Side-chain swaps in a nanobody designed against ribosomal protein bS16

The starting design was a 123-residue nanobody (VHH) modelled against a largely helical face of bS16, a protein of the bacterial small ribosomal subunit. Nothing was measured experimentally; all structures and binding effects were computational predictions.

Target sequence: MVKIRLRRMGSKFRPVYKIVAADARAPRDGKFIEALGHYNPNSKELVLNKELVEKWLSQGAKPTDTVANLLKKQK

Starting binder sequence: EVQLVESGGGLVQPGGSLRLSCAASGFTFSSYAMSWVRQAPGKGLEWIGVIFSSGNTYYNPSLKSLVTISRDNSKNTLYLQMNSLRAEDTATYYCARSDIYLILSGGLGGDIWGQGTTVTVSS

Co-folded model of the target and the binder:
Amino acid sequence: MVKIRLRRMGSKFRPVYKIVAADARAPRDGKFIEALGHYNPNSKELVLNKELVEKWLSQGAKPTDTVANLLKKQK
Amino acid sequence: EVQLVESGGGLVQPGGSLRLSCAASGFTFSSYAMSWVRQAPGKGLEWIGVIFSSGNTYYNPSLKSLVTISRDNSKNTLYLQMNSLRAEDTATYYCARSDIYLILSGGLGGDIWGQGTTVTVSS
């Protein structure tokens, strides 16, 4: 099963995240299949590649609760 | 003015099929994702699925075998094909203009909604 989830990047003091398609069994910060965007919690910048997100959703990928809750707050 | 108008609802027997239409106007239809949502009498909203501007679709897993969403961008029209209808599919069916942010957040429908068309599945 493929998930759309956050992958932590940067330092523990200034974390940034990739939003990725990854196998559900993979570790959060381990390997992933494809980068779909990024999120910076300090600046609140959220960027998604529309075409890649649509592709993975159409193939049955599911967002994690963390991703879903993040997008609710950005609205 | 942005507008969505659903049509094609009515009475259908169990096991029957029905195709709903959603006519869009006032915006560039081909640039938007479009969703179907339904509401059974006395129940909350239930998301059916979405079709993206690319033509790719994403469905509620519980309904995936029963529905097909399509679009005809030359006619600014969204379609919902429903098969093997059951009494529990009795509902008002809405179309809505959507986007990937709403879908990823688990939101329903979209920013603009139609008025709905009623489907009744009954003997």

Residues were numbered sequentially along each chain, without an antibody numbering scheme. The binder sat on the target through two of its complementarity-determining loops, CDR2 and CDR3. In CDR2, Phe52 lay against target Glu54 and Leu57, Asn56 against target Ser58, and Tyr58 against target Leu57. In CDR3, Ile100 nestled among target Leu48, Lys50, Val53 and Glu54, while Tyr101 covered target Leu46 and Leu48. Binder Leu104 reached a nonpolar patch formed by target Ile4, Val53, Leu57, Pro63 and Leu71, and its neighbour Ser105 rested on target Leu71 and Lys72. Every swap was made in the binder, and each mutant was built from and compared with the best design so far, termed the parent.

The p.Ser53Thr mutant's engagement with the target was predicted to remain steady. In CDR2, Ser53 only grazed target Lys50 and Glu54, and threonine did the same. The swap kept the hydroxyl and added a methyl group that apparently found little to do here. The starting design remained the parent.

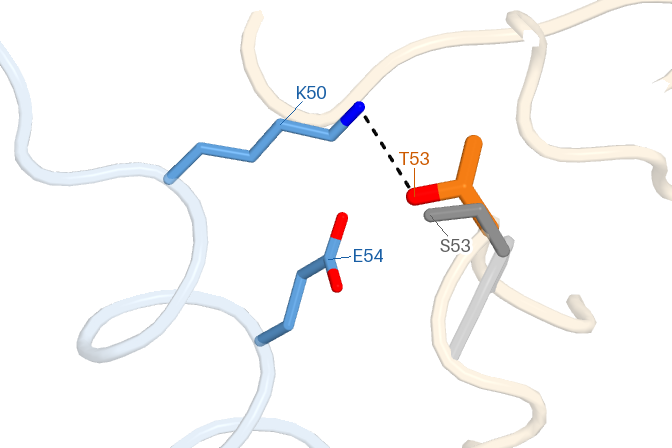
Close-up of p.Ser53Thr with target Lys50 and Glu54, showing the old side chain in gray, the new one in orange and target residues in blue. These views use one predicted model apiece and draw its polar contacts as dashes; the text counts only contacts that most of the models share.

For the double mutant p.Ile100Gln with p.Ser105Tyr, predicted affinity was far lower than the parent's. Ile100 had fitted against target Leu48, Lys50, Val53 and Glu54, and Ser105 against target Leu71 and Lys72, but the mutant could not be placed reliably. A polar amide may have suited the first site poorly, or a large ring may have crowded the second. The effects could not be separated, and neither swap was kept.

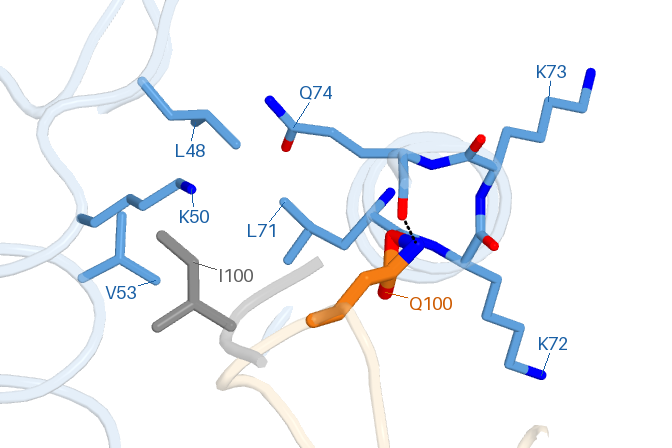
Close-up of p.Ile100Gln, with target residues including Leu48, Lys50, Val53, Leu71 and Lys72.

With p.Phe52His in place, modelled engagement was worse than the parent's. Phenylalanine had lain across target Glu54 and Leu57. Histidine hydrogen-bonded to the side chain and backbone of Glu54 but let go of Leu57, and binder Asn56 lost its contact with target Ser58. The new polar bonds apparently did not repay the lost nonpolar packing, and the swap was discarded.

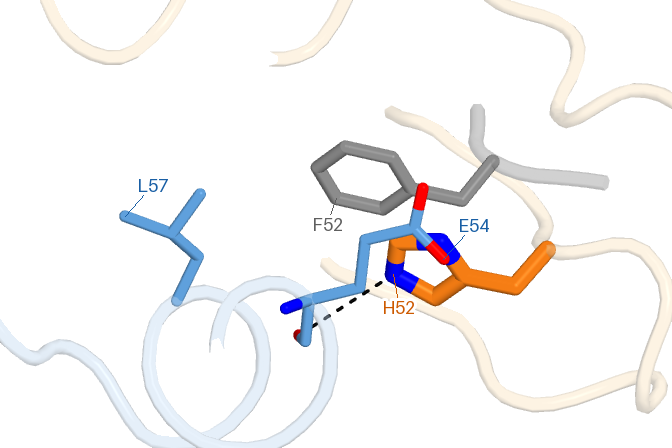
Close-up of p.Phe52His with target Glu54 and Leu57.

The p.Tyr58Thr mutant, set against the parent, was a stronger predicted binder. The tyrosine in CDR2 had leaned on target Leu57, whereas threonine formed a hydrogen bond to that residue's backbone. Either the bond or the removal of a bulky ring could have helped the loop settle. This mutant became the parent.

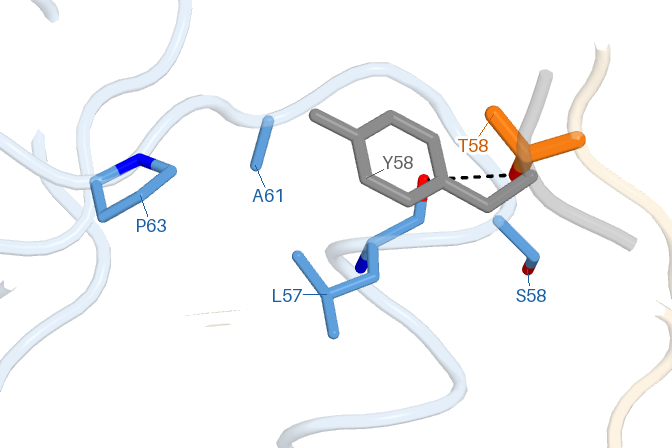
Close-up of p.Tyr58Thr with target Leu57, Ser58, Ala61 and Pro63.

Under p.Phe52His, now made in the Thr58 background, computed affinity went down sharply. In this parent, Phe52 spanned target Glu54, Leu57 and Ser58; with histidine, no dependable binding arrangement emerged. Both histidine results suggested that this stretch of helix preferred a nonpolar ring to a smaller, polar one. Phe52 was retained.

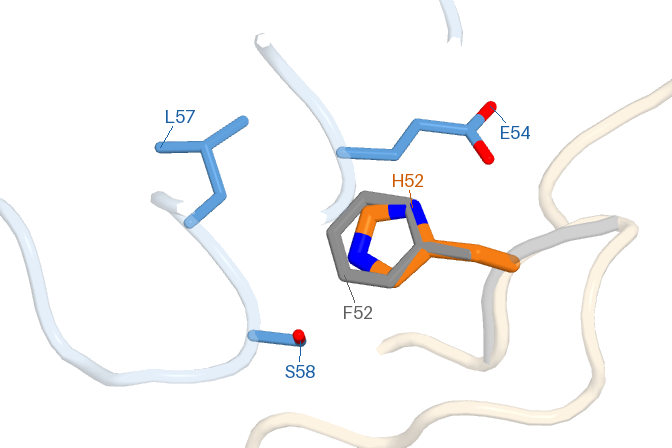
Close-up of p.Phe52His laid onto the parent's pose, with target Glu54, Leu57 and Ser58.

Once p.Ser105Gly was introduced, the binder was predicted to be neither tighter nor weaker. Serine had rested on target Leu71 and Lys72, while glycine only brushed these residues and target Ala68. Removing the side chain at no evident cost suggested that its packing contributed little. The parent was unchanged.

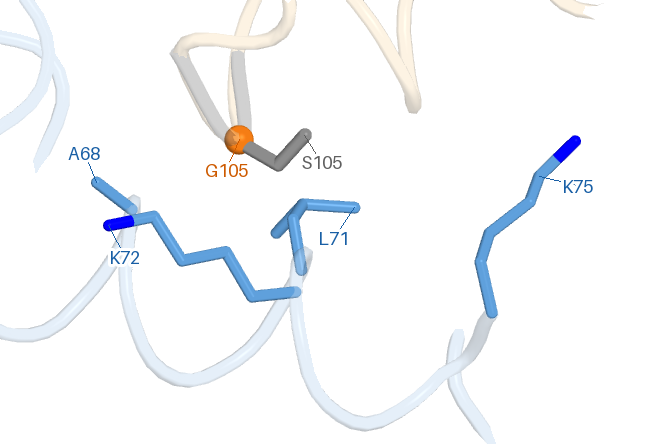
Close-up of p.Ser105Gly with target Ala68, Leu71, Lys72 and Lys75.

The p.Thr58Ser mutant's engagement was expected to stay about level. Serine lacked threonine's hydrogen bond to the backbone of target Leu57 and made only glancing contact there. The bond therefore seemed dispensable, and the earlier gain at this position more plausibly came from replacing tyrosine with something small. Thr58 stayed in the parent.

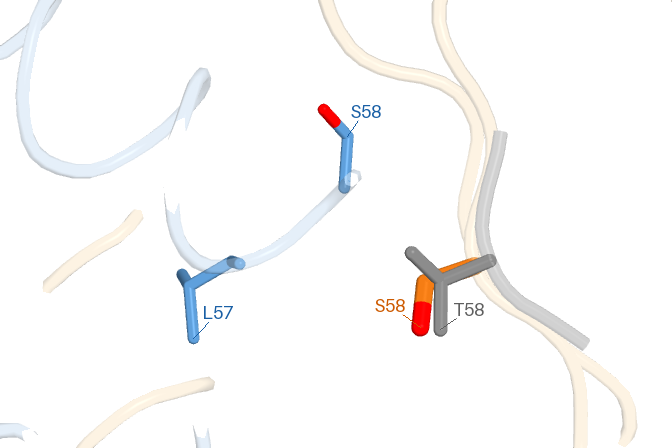
Close-up of p.Thr58Ser with target Leu57 and Ser58.

For p.Ser53Lys, computed affinity was lower than the parent's. Ser53 in this parent hydrogen-bonded to target Glu54. Lysine lay against Glu54, bonded to it through the binder backbone and formed a salt bridge with target Glu51. Elsewhere, binder Asn56 gained a bond to the backbone of target Ser58, and binder Tyr101 met target Lys50. However, the binder lost the bonds from Ser31 to target Lys50 and from Thr58 to target Leu57, along with the packing of Ile100 on target Leu48. Accommodating the long side chain seemed to shift the interface at a cost that the charge pair did not cover, and the swap was dropped.

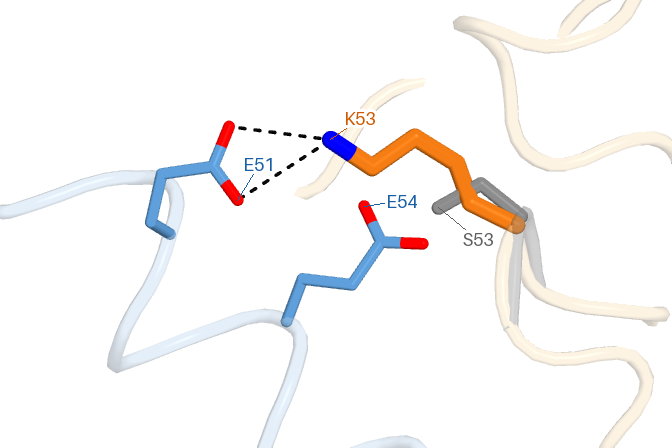
Close-up of p.Ser53Lys with target Glu51 and Glu54, with the parent binder laid onto the mutant's pose.

With p.Thr58Tyr and p.Leu102Lys in place, the target was predicted to be engaged less well than by the parent. Tyrosine again leaned on target Leu57 in place of the backbone bond. Binder Leu102 had skimmed target Lys75, whereas lysine found no lasting partner, and the bond from binder Ser31 to target Lys50 disappeared. The result agreed with a preference for a small residue at binder position 58, although the added positive charge might also have contributed. Neither swap was carried forward.

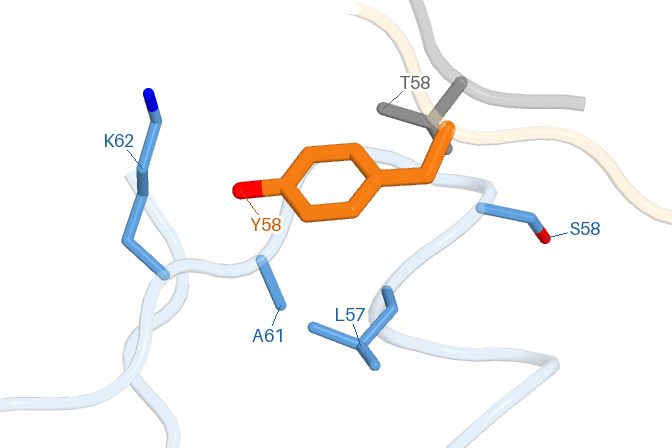
Close-up of p.Thr58Tyr with target Leu57, Ser58, Ala61 and Lys62.

The mutant combining p.Phe52Trp and p.Leu104Thr was a far weaker predicted binder than the parent. Phe52 had covered target Glu54, Leu57 and Ser58, and Leu104 had occupied the nonpolar patch, but the mutant's position was too uncertain for new contacts to be read. The larger ring may have crowded the helix, or the short, polar threonine may have left the patch unfilled. Both swaps were rejected.

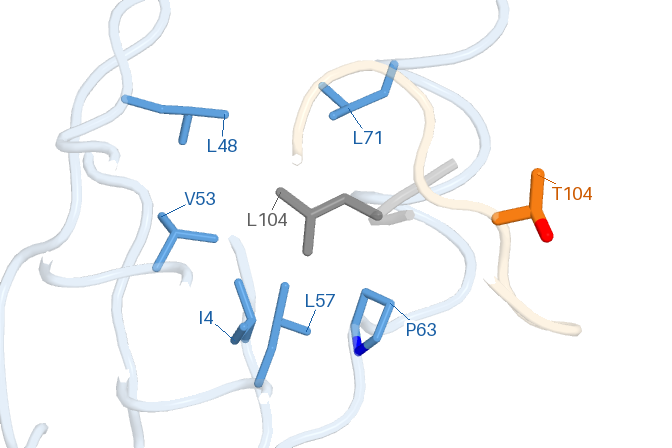
Close-up of p.Leu104Thr laid onto the parent's pose, with target Ile4, Leu48, Val53, Leu57, Pro63 and Leu71.

Under p.Leu104Asp, predicted affinity fell steeply. Leucine had been surrounded by target Ile4, Val53, Leu57, Pro63 and Leu71, and the aspartate mutant found no convincing seat on the target. Burying a carboxylate among hydrocarbon side chains strips it of water without supplying polar partners, which probably explained the loss. Leu104 was kept.

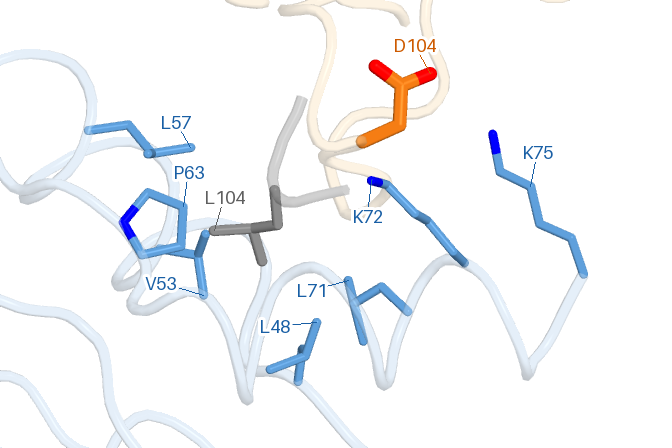
Close-up of p.Leu104Asp laid onto the parent's pose, with target residues including Val53, Leu57, Pro63 and Leu71.

Once p.Ser31Thr was introduced, modelled binding became neither tighter nor weaker. This CDR1 residue hydrogen-bonded to target Lys50 through its own backbone both before and after the swap, so a modest change of side chain presumably mattered little. The parent kept Ser31.

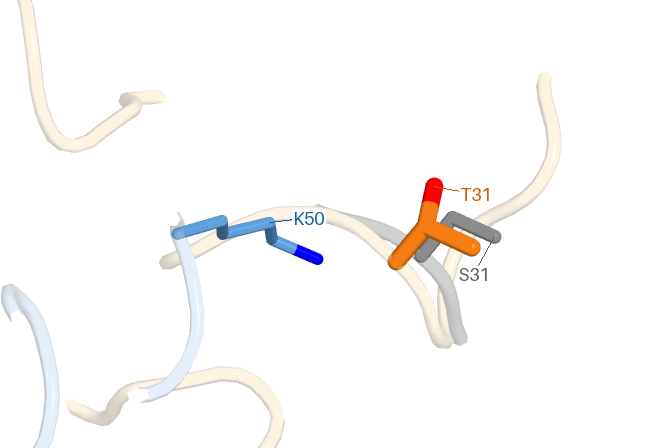
Close-up of p.Ser31Thr with target Lys50.

The p.Leu104Val mutant's engagement with the target was predicted to fade. Valine still touched target Pro63 and Leu71 but no longer reached Ile4, Val53 or Leu57. A new hydrogen bond from binder Tyr101 to the backbone of target Leu48 did not make up the difference. Valine is nonpolar but one carbon shorter than leucine, so the patch appeared to demand reach as well as hydrophobicity. The swap was not kept.

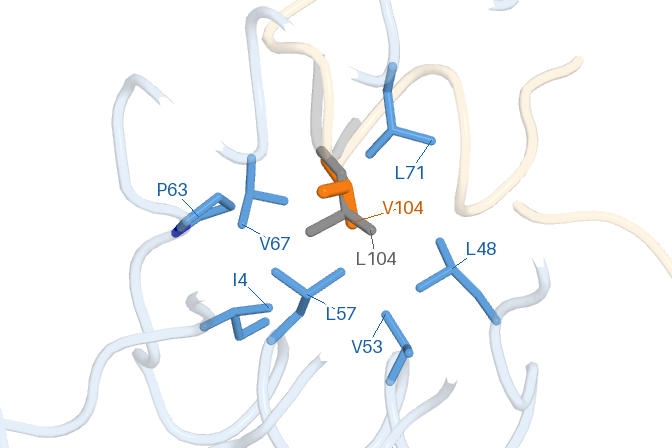
Close-up of p.Leu104Val with target Ile4, Leu48, Val53, Leu57, Pro63, Val67 and Leu71.

For p.Leu104Tyr, expected affinity was far below the parent's. Leucine's fit among target Ile4, Val53, Leu57, Pro63 and Leu71 gave way to a complex that could not be modelled with confidence. A rigid ring tipped with a hydroxyl was probably too long and too flat for that space, and the parent stood.

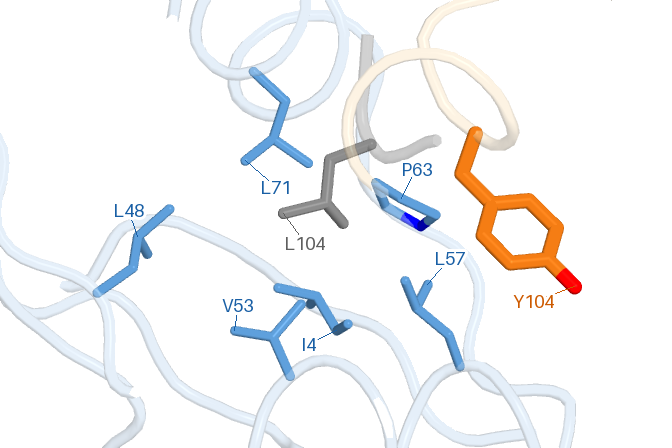
Close-up of p.Leu104Tyr with target Ile4, Leu48, Val53, Leu57, Pro63 and Leu71.

With p.Ile100Leu in place, computed engagement was far worse than the parent's. Leucine kept isoleucine's contacts with target Lys50 and Val53 but lost Leu48 and Glu54. The losses spread, as binder Ser31 gave up its bond to target Lys50, binder Ile103 left target Leu57, and binder Leu104 left target Ile4. Because the two side chains are isomers, shape was the likely cause: isoleucine's branch next to the backbone may have seated CDR3 in a way that leucine's could not. Ile100 was retained.

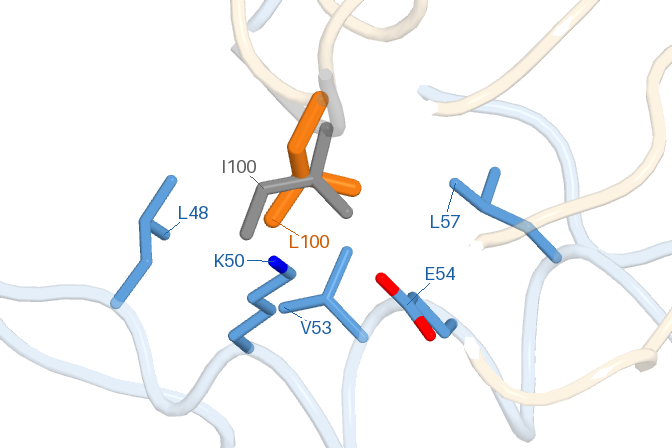
Close-up of p.Ile100Leu with target Leu48, Lys50, Val53, Glu54 and Leu57.

The mutant carrying p.Ser53Trp and p.Asn56Trp, set against the parent, was a weaker predicted binder. Trp53 preserved a hydrogen bond to target Glu54 and added packing against it and Lys50, while Trp56 extended asparagine's contact with target Ser58 to Glu54 and Leu57. Binder Ser54 also gained a bond to target Glu54, and binder Leu104 reached target Leu48. In exchange, Phe52 lost target Ser58, Thr58 lost its bond to target Leu57, and Ile100 lost target Glu54. One or both large rings may have displaced better-fitting neighbours despite the added contact. The pair was discarded.

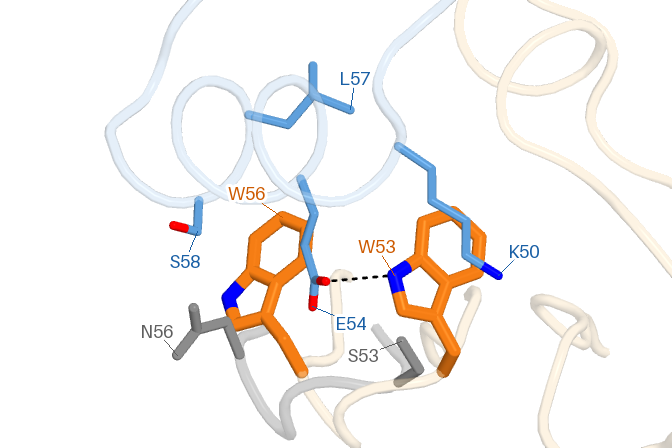
Close-up of p.Ser53Trp and p.Asn56Trp with target Lys50, Glu54, Leu57 and Ser58.

Under p.Ser31Glu together with p.Ser53Thr, predicted affinity went up. Glu31 kept the backbone hydrogen bond to target Lys50, and its negative charge may have complemented that lysine, although no salt bridge was seen. Where Ser53 had simply hydrogen-bonded to target Glu54, Thr53 also bonded to it through the binder backbone and nestled against it and Lys50. Threonine alone had made no clear difference earlier, but that was in the Tyr58 background, so neither swap could be given the credit. The double mutant became the parent.

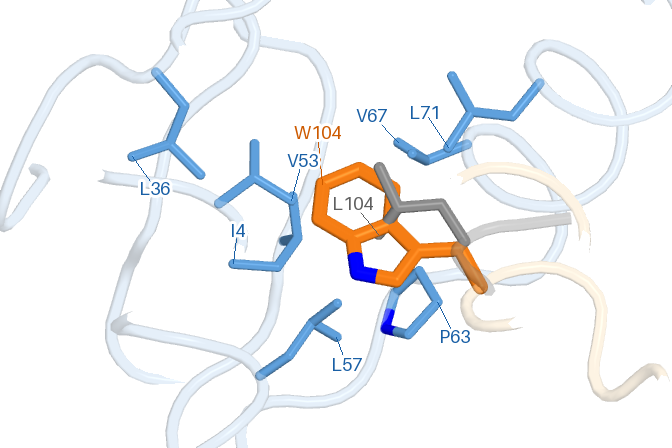
Close-up of p.Leu104Trp with target Ile4, Leu36, Val53, Leu57, Pro63, Val67 and Leu71.



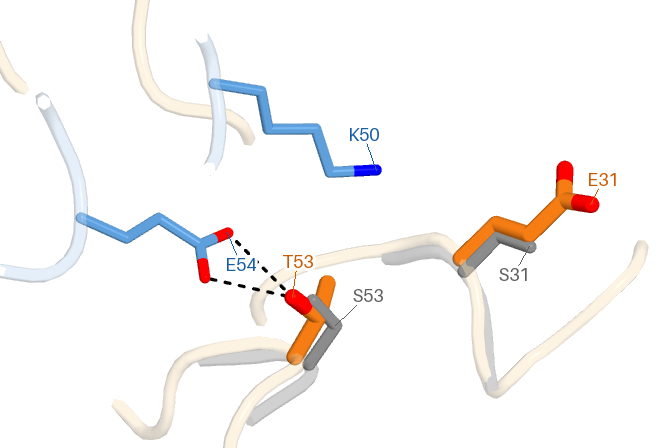
Close-up of p.Ser53Thr and p.Ser31Glu with target Lys50 and Glu54.

Just before that double mutant, p.Leu104Trp had been introduced into the Thr58 parent, and the binder was predicted to become far weaker. Leucine had fitted the nonpolar patch, whereas the tryptophan mutant had no trustworthy placement, probably because its indole was too bulky. That swap had not been carried forward.

The p.Leu102Ile mutant's engagement with the target was predicted to intensify relative to the Glu31 and Thr53 parent. Neither leucine nor isoleucine made persistent target contact at this CDR3 position, so direct contacts did not explain the gain. Neighbouring binder Tyr101 newly reached target Leu71, which hinted that the altered branching influenced the shape of the loop. The swap was kept.

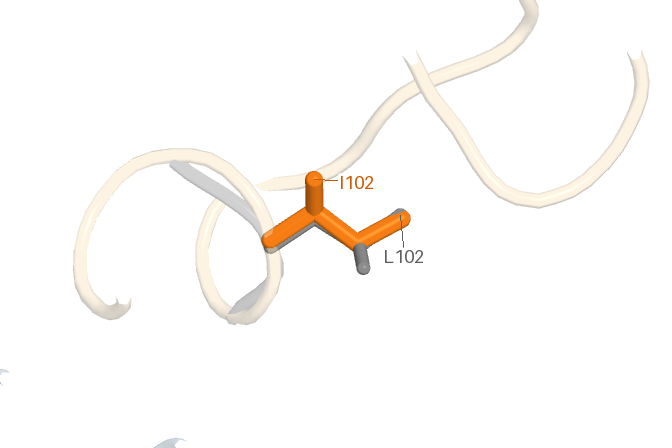
Close-up of p.Leu102Ile, with no target residue near enough to be drawn.

The best design overall carried p.Ser31Glu, p.Ser53Thr, p.Tyr58Thr and p.Leu102Ile. It was predicted to bind far better than the starting design, and its interface was modelled with confidence.

Final binder sequence: EVQLVESGGGLVQPGGSLRLSCAASGFTFSEYAMSWVRQAPGKGLEWIGVIFTSGNTTYNPSLKSLVTISRDNSKNTLYLQMNSLRAEDTATYYCARSDIYIILSGGLGGDIWGQGTTVTVSS

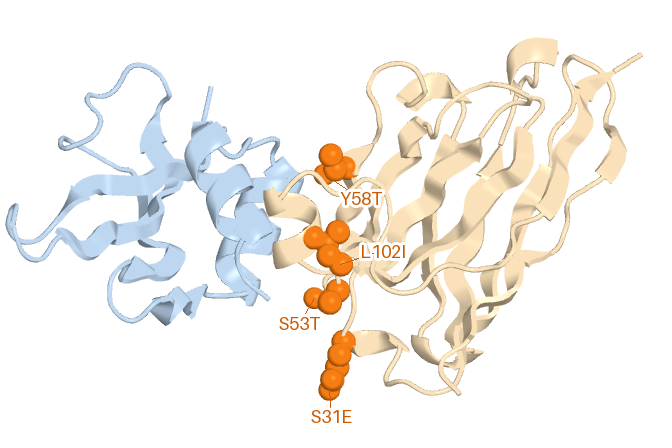
The whole final complex, with the target in pale blue, the binder in pale orange and the side chains that differ from the start as orange spheres.

Taken together, the predictions favored a binder that covered the target's nonpolar surface around Leu48, Val53, Leu57 and Leu71 with closely fitting side chains. Binder positions 52, 100 and 104 carried the interface. They preferred, respectively, a nonpolar phenyl ring across target Glu54 and Leu57, the particular branching of isoleucine, and an aliphatic side chain with leucine's reach. Binder Tyr101 and Ile103 extended this packing but were never varied. Around that core, the predictions favored a small residue such as threonine or serine at binder position 58, the combination of Glu31 and Thr53 facing target Lys50 and Glu54, and isoleucine at 102, while position 105 accepted serine or glycine. They disfavored histidine at 52, leucine at 100, lysine at 53, paired tryptophans at 53 and 56, and charged, shortened or aromatic side chains at 104. Extra hydrogen bonds, a salt bridge or broader contact brought no predicted benefit when they came at the expense of the core's packing.